Researcher: Which surface does the binder cover on this target, a CENP-V/GFA domain-containing protein from Pseudomonadota?

Target sequence: MSAGAEGGCTCGQVRYRLLDDPIVVHCCHCRWCQRESGSAFALNAVIEADRVELIGESAPERIDTPSLKADFIRVGTLDDPDICPPDVHVFTESKQPWVMLSESAERFEQFYSGKDVTRIYGENGAARWRILRGR

Starting 70-residue binder: NSREVKYFLIELALGDDPDSPESKLARELMREADRSPDAEAAILQFFPAIAGSPDVAAAMRELLERIRRR

Modeller: It covers an aromatic stretch of the target, including Trp32, Phe72, Phe91, Phe111 and Trp129, bordered by charged residues. All structures and outcomes here come from computational prediction, and real binding may differ.

Researcher: The first round changes the binder's Glu4 to Phe, Tyr7 to Leu and Asp34 to Trp. What happens?

Modeller: Predicted binding is greatly reduced. Asp34, in helix 2, hydrogen-bonds to target Ser94; Trp reaches target Trp32 but gives up that bond. Phe4 also loses a bond to the target backbone. Lost polar contacts may outweigh the added packing.

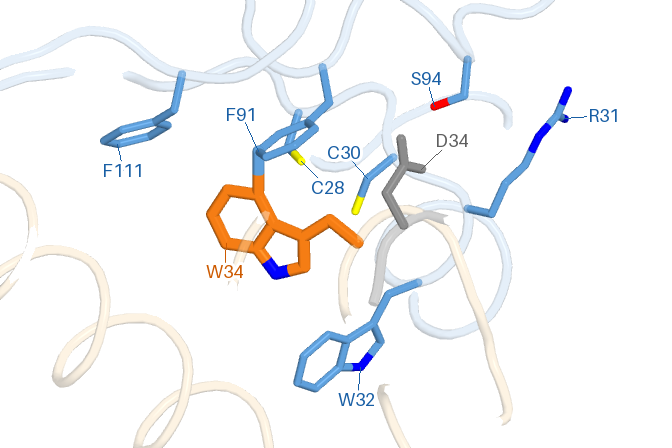
Asp34 to Trp near target Trp32, Phe91 and Ser94, with the old side chain gray, the new orange and the target blue. Throughout, dashed lines are the polar contacts of just the one model drawn; the text follows the consensus of the predictions, so the two can differ.

Researcher: Back on the starting design, what about Lys6 to Val, Tyr7 to Val and Met30 to Trp?

Modeller: They are expected to hurt. Val7 and Trp30 touch more target residues, but Val6, in helix 1, cannot keep lysine's salt bridge to target Glu36.

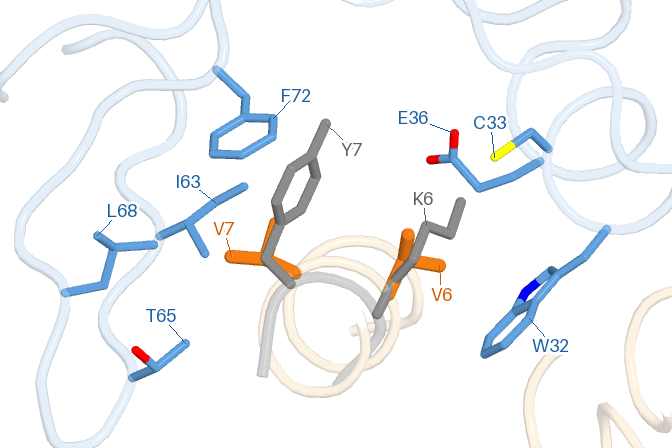
Tyr7 to Val and Lys6 to Val, near target Trp32, Glu36 and Phe72.

Researcher: And Tyr7 to Phe, Gly15 to Glu and Glu40 to Gln?

Modeller: This set is predicted to boost binding and becomes the working design. Tyr7 lies against target Phe72; Phe, without the hydroxyl, also reaches Leu68, Ala70 and Trp129. Glu15, in a loop, gains a salt bridge to target Arg135, while Gln40 trades a salt bridge to target Arg35 for a hydrogen bond. The credit cannot be divided.

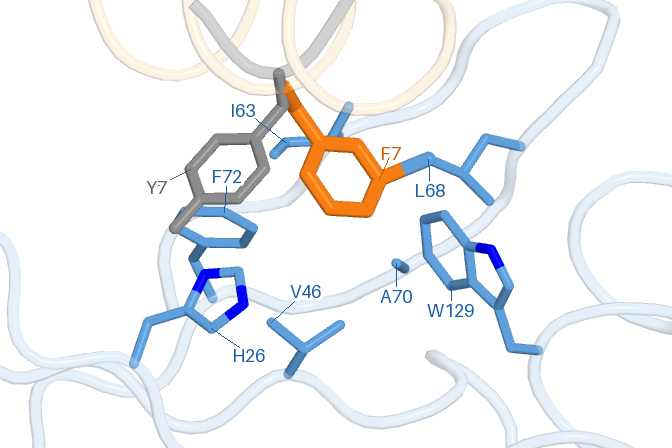
Tyr7 to Phe among target Leu68, Ala70, Phe72 and Trp129.

Researcher: From there, Ile10 to Val, Glu11 to Arg and Leu44 to Phe?

Modeller: Predicted binding is essentially unchanged, so the working design stands. Val10 trades target Phe72 for Trp129, and Phe44 still touches target Trp32. Arg11 loses a salt bridge to target Arg135, which seems dispensable here.

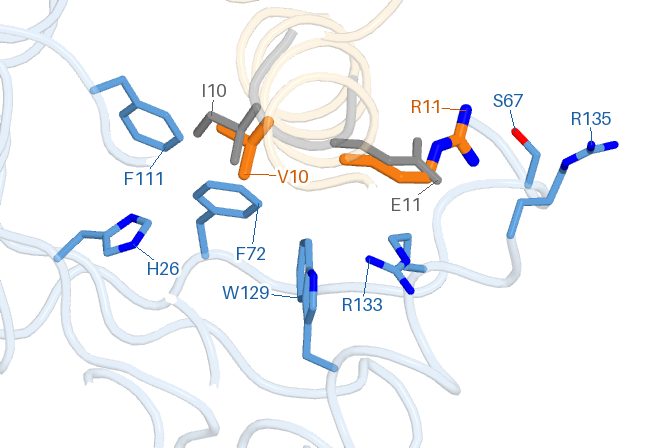
Ile10 to Val and Glu11 to Arg, near target Phe111, Trp129 and Arg135.

Researcher: How do Ser2 to Asp and Met30 to Gln fare?

Modeller: They underperform badly in silico. Met30 rests on target Phe91 and Phe111, whereas polar Gln keeps only Phe91. Asp2 loses serine's hydrogen bond to target Glu36, and the Lys6 salt bridge goes too.

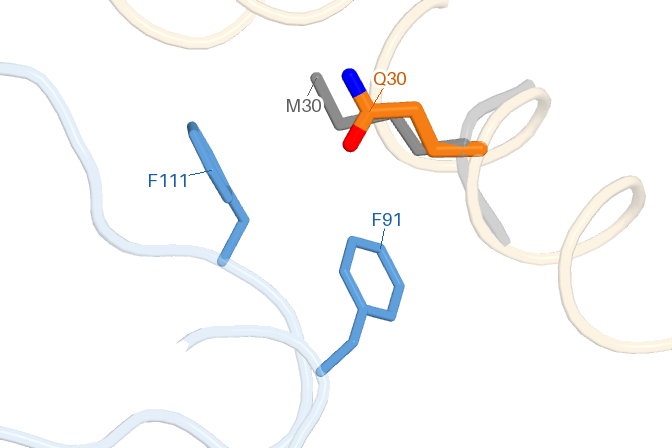
Met30 to Gln beside target Phe91 and Phe111.

Researcher: What about Ser2 to Glu, Glu15 to Gln and Asp34 to Trp?

Modeller: That is predicted to diminish binding. Glu2 puts a negative charge beside target Glu36, neutral Gln15 gives up the bridge to target Arg135, and Trp34 loses the bond to target Ser94.

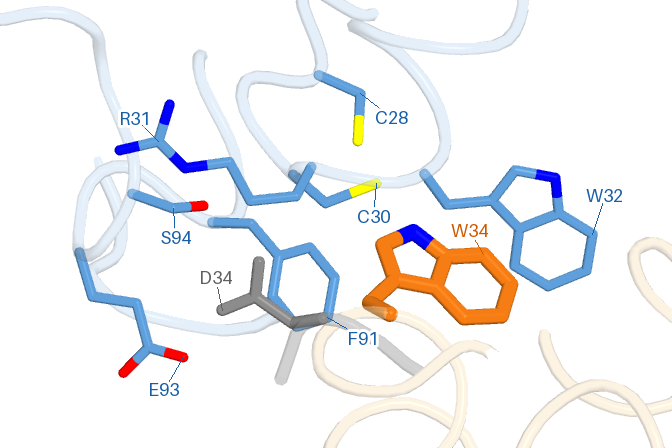
Asp34 to Trp near target Cys30, Phe91 and Ser94.

Researcher: And Ser2 to Val with Asp34 to Tyr?

Modeller: The pair is predicted to be very damaging. Tyr34 bonds to target Glu93 but loses Ser94 and the Arg31 backbone, perhaps being too bulky for that arrangement. Val2 has no hydroxyl to offer target Glu36.

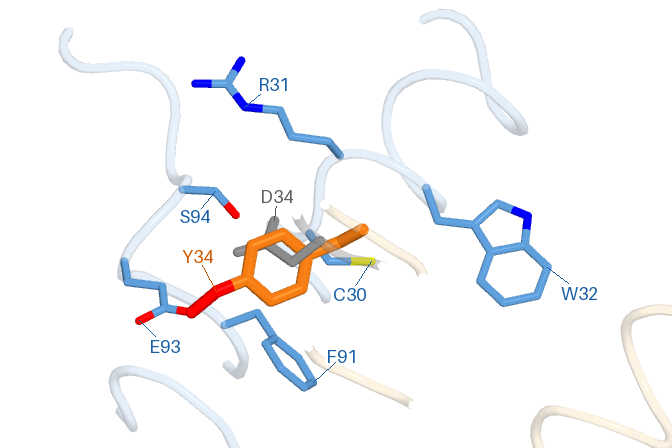
Asp34 to Tyr near target Arg31, Glu93 and Ser94.

Researcher: Lys6 to Leu with Glu15 to Gly?

Modeller: Predicted binding is reduced. Leu6 still touches target Trp32, but the salt bridges to target Glu36 and Arg135 both vanish, a plausible cause.

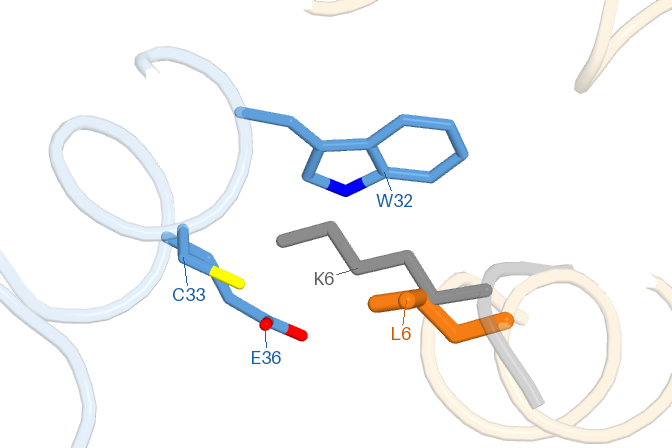
Lys6 to Leu beside target Trp32 and Glu36.

Researcher: What follows from Phe7 to Arg, Met30 to Gln and Leu44 to Val?

Modeller: They are expected to hurt considerably. Arg7 bonds to the backbone of target Ala70 but loses Trp129. Gln30 and Val44 keep their neighbours, so the likely cost is putting polar groups against aromatic rings at positions 7 and 30.

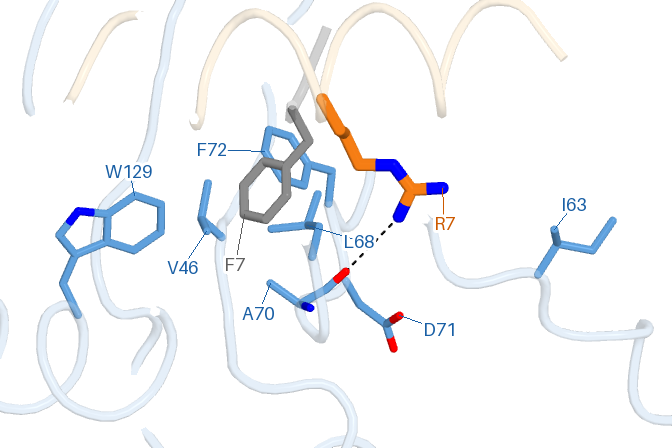
Phe7 to Arg near target Ala70, Phe72 and Trp129.

Researcher: Suppose Glu11 goes to Asn and Leu14 to Gln?

Modeller: Predicted binding is sharply reduced. Leu14, late in helix 1, nestles among target Phe111, Tyr112, Ser113, Val117 and Trp129. Gln makes new hydrogen bonds but loses Phe111 and Ser113, suggesting this pocket prefers a hydrophobic occupant. Asn11 also swaps the bridge to target Arg135 for hydrogen bonding to Arg133.

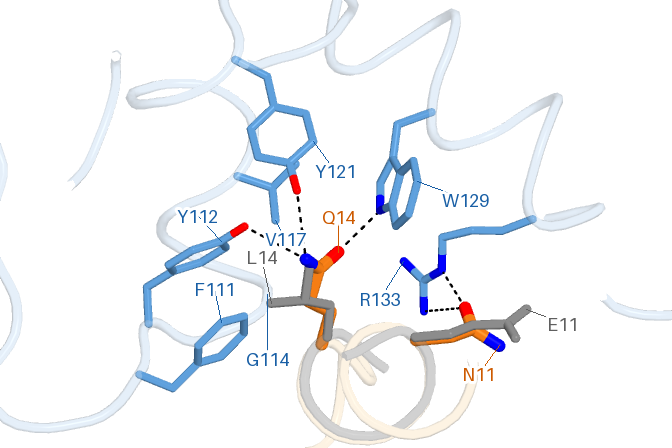
Leu14 to Gln and Glu11 to Asn, near target Phe111, Trp129 and Arg133.

Researcher: How about Arg3 to Glu, Glu15 to Gln and Asp34 to Val?

Modeller: This combination underperforms in silico. Glu3 removes a like-charge pairing with target Arg74 but hardly makes contact. Gln15 loses its salt bridge, and Val34 keeps target Cys30 and Phe91 without aspartate's hydrogen bonds.

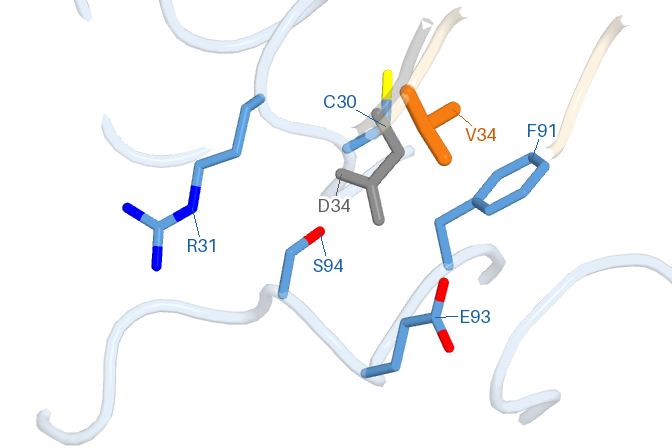
Asp34 to Val near target Cys30, Phe91 and Ser94.

Researcher: And Phe7 to Leu, Asp34 to Asn and Ala51 to Arg?

Modeller: They are predicted to be advantageous, and all three enter the working design. Asn34 keeps the bonds to target Ser94 and the Arg31 backbone, while replacing aspartate's repulsion from Glu93 with a hydrogen bond. That is an appealing explanation, though not an isolated one. Leu7 stays on target Ala70 and Phe72, and Arg51 only grazes the target.

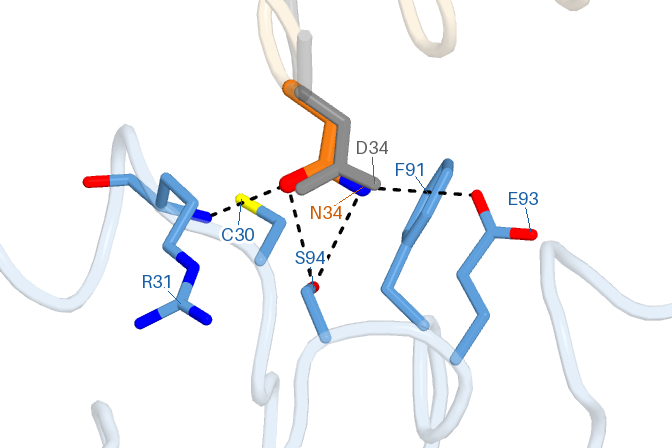
Asp34 to Asn near target Arg31, Glu93 and Ser94.

Researcher: On that design, Arg3 to Lys, Leu7 to Phe and Ala33 to Glu?

Modeller: They are predicted to diminish binding severely. Lys3 gains a bridge to target Asp71 and Phe7 reaches target Trp129. However, Glu33 sets a charge against target Trp32, and Ser2 and Lys6 both lose their hold on target Glu36, which may matter more.

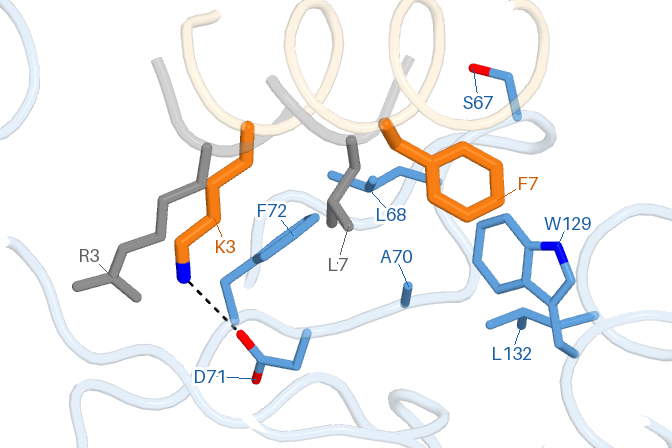
Leu7 to Phe and Arg3 to Lys, near target Asp71, Phe72 and Trp129.

Researcher: What of Lys6 to Gln, Pro37 to Glu and Val56 to Pro?

Modeller: These are expected to hurt. Glu37 gains a bridge to target Arg35, but Gln6 loses the one to target Glu36. Pro56 lies away from the interface, though it might disturb helix 4.

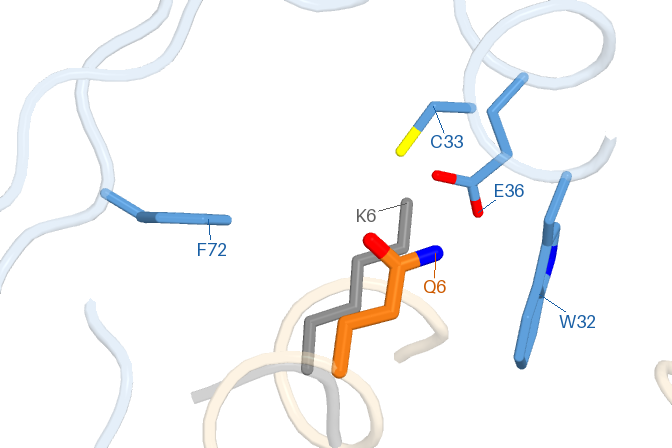
Lys6 to Gln near target Trp32, Glu36 and Phe72.

Researcher: Val5 to Ile, Ile10 to Met and Ile43 to Arg?

Modeller: Predicted binding is reduced. Met10 exchanges target Phe111 for His26. Positions 5 and 43 lose their faint contact with target Trp32, and Leu44 leaves it too. The contacts point to no clear cause.

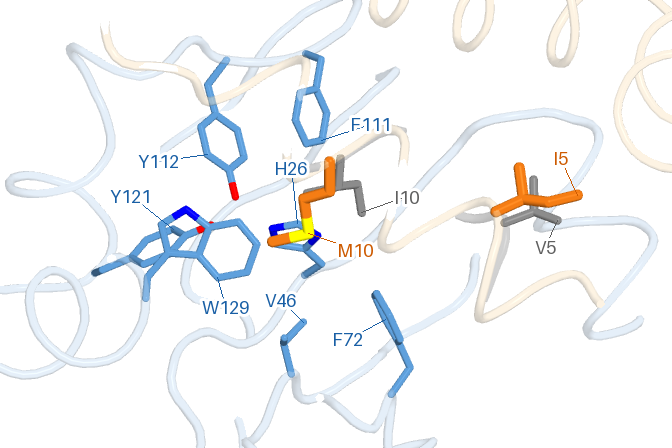
Ile10 to Met and Val5 to Ile, with target His26, Phe111 and Trp129.

Researcher: And Leu7 to Ile, Ile10 to Phe and Glu15 to Tyr?

Modeller: They are predicted to be tolerated, with no clear gain, so they are not kept. Ile7 stays on target Phe72, Phe10 adds target His26, and Tyr15 lies against target Arg135, perhaps making up for the lost salt bridge.

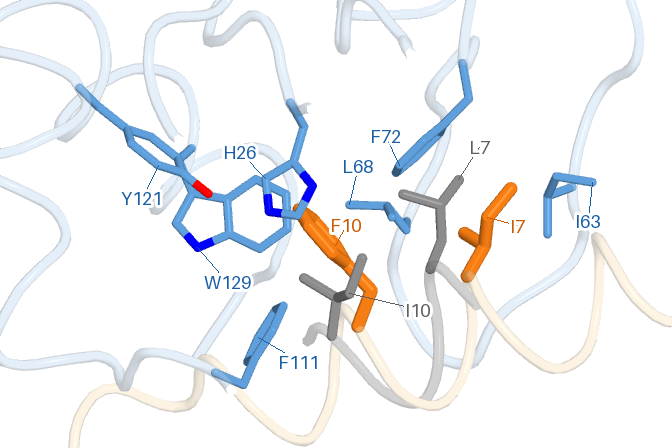
Ile10 to Phe and Leu7 to Ile, near target His26, Phe72 and Phe111.

Researcher: How about Arg3 to Ala, Leu7 to Glu and Asn34 to Thr?

Modeller: The trio underperforms by a wide margin in silico. Ala3 and Glu7 both leave target Phe72, and Thr34, although polar, reproduces none of asparagine's hydrogen bonds.

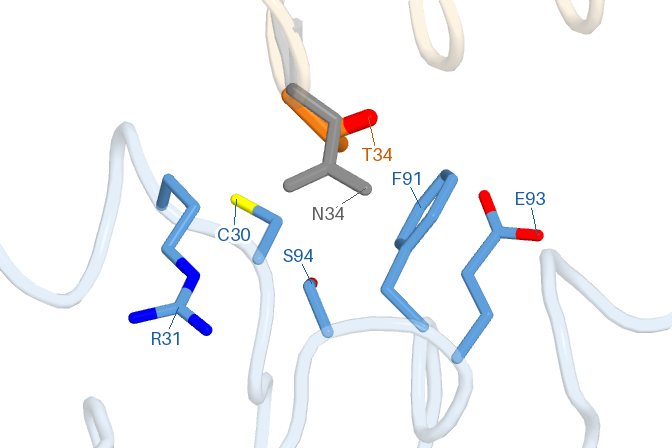
Asn34 to Thr near target Arg31, Glu93 and Ser94.

Researcher: What does Ile10 to Met do with Leu12 to Tyr?

Modeller: The pair outperforms the working design in silico and is carried forward. Met10 trades target Phe72 for His26, this time keeping Phe111 as well as Trp129. Leu12 has no steady contact, whereas Tyr lies against target Arg135, as aromatic rings often do with arginine. Since Met10 also appears in a losing round, its benefit may depend on its partners.

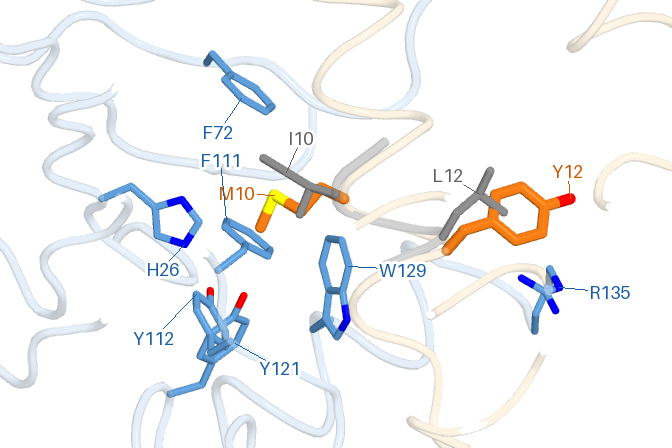
Ile10 to Met and Leu12 to Tyr, near target His26, Phe111, Trp129 and Arg135.

Researcher: And Glu15 to Lys with Asp16 to Gln?

Modeller: That is predicted to be damaging. Lys15 faces target Arg135 with a like charge, Gln16 loses bridges to target Arg130 and Arg133, and Tyr12 slips off Arg135. This basic patch appears to prefer acidic partners.

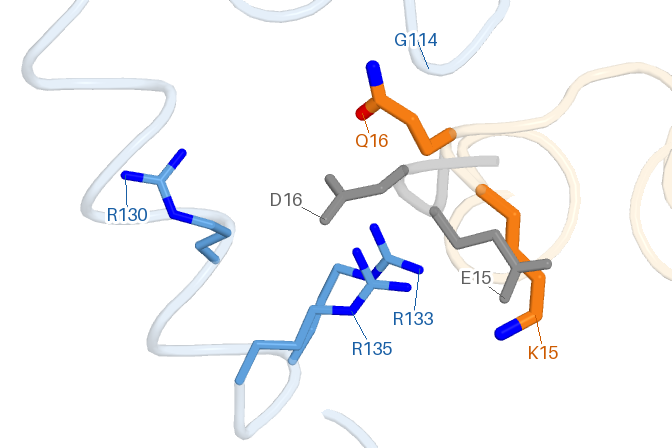
Glu15 to Lys and Asp16 to Gln, near target Arg130, Arg133 and Arg135.

Researcher: Which design is best overall?

Modeller: The one carrying Leu7, Met10, Tyr12, Glu15, Asn34, Gln40 and Arg51. Its predicted binding is greatly improved over the start, and its interface is modelled with confidence.

Final sequence: NSREVKLFLMEYALEDDPDSPESKLARELMREANRSPDAQAAILQFFPAIRGSPDVAAAMRELLERIRRR

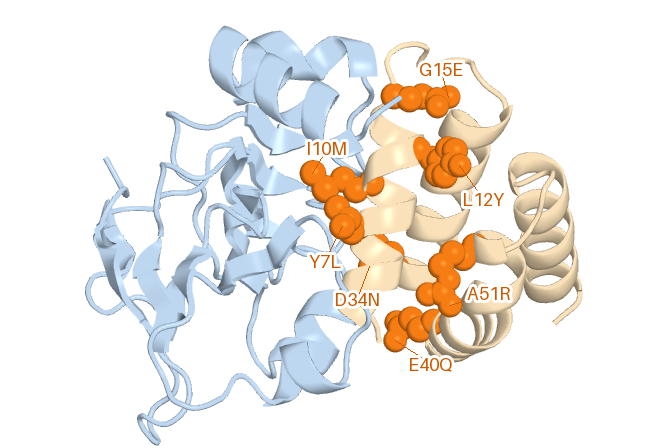
The whole final complex, with the target pale blue, the binder pale orange and side chains that differ from the start as orange spheres.

Researcher: So what does this target want from a binder?

Modeller: The predictions favor hydrophobic side chains at binder positions 7, 10, 14 and 30, covering target Phe72, Phe91, Phe111 and Trp129. Position 10 accepts several sizes. Around that core they favor Ser2 and Lys6 for target Glu36, Asn34 for target Glu93 and Ser94, and Tyr12 with acidic residues at 15 and 16 for the target's arginine patch.

They disfavor charges at 7 and 33, glutamine at 14 or 30, losing the positive charge at 6, and bulky or beta-branched residues at 34. Every round combines changes, so each single-position preference remains an inference.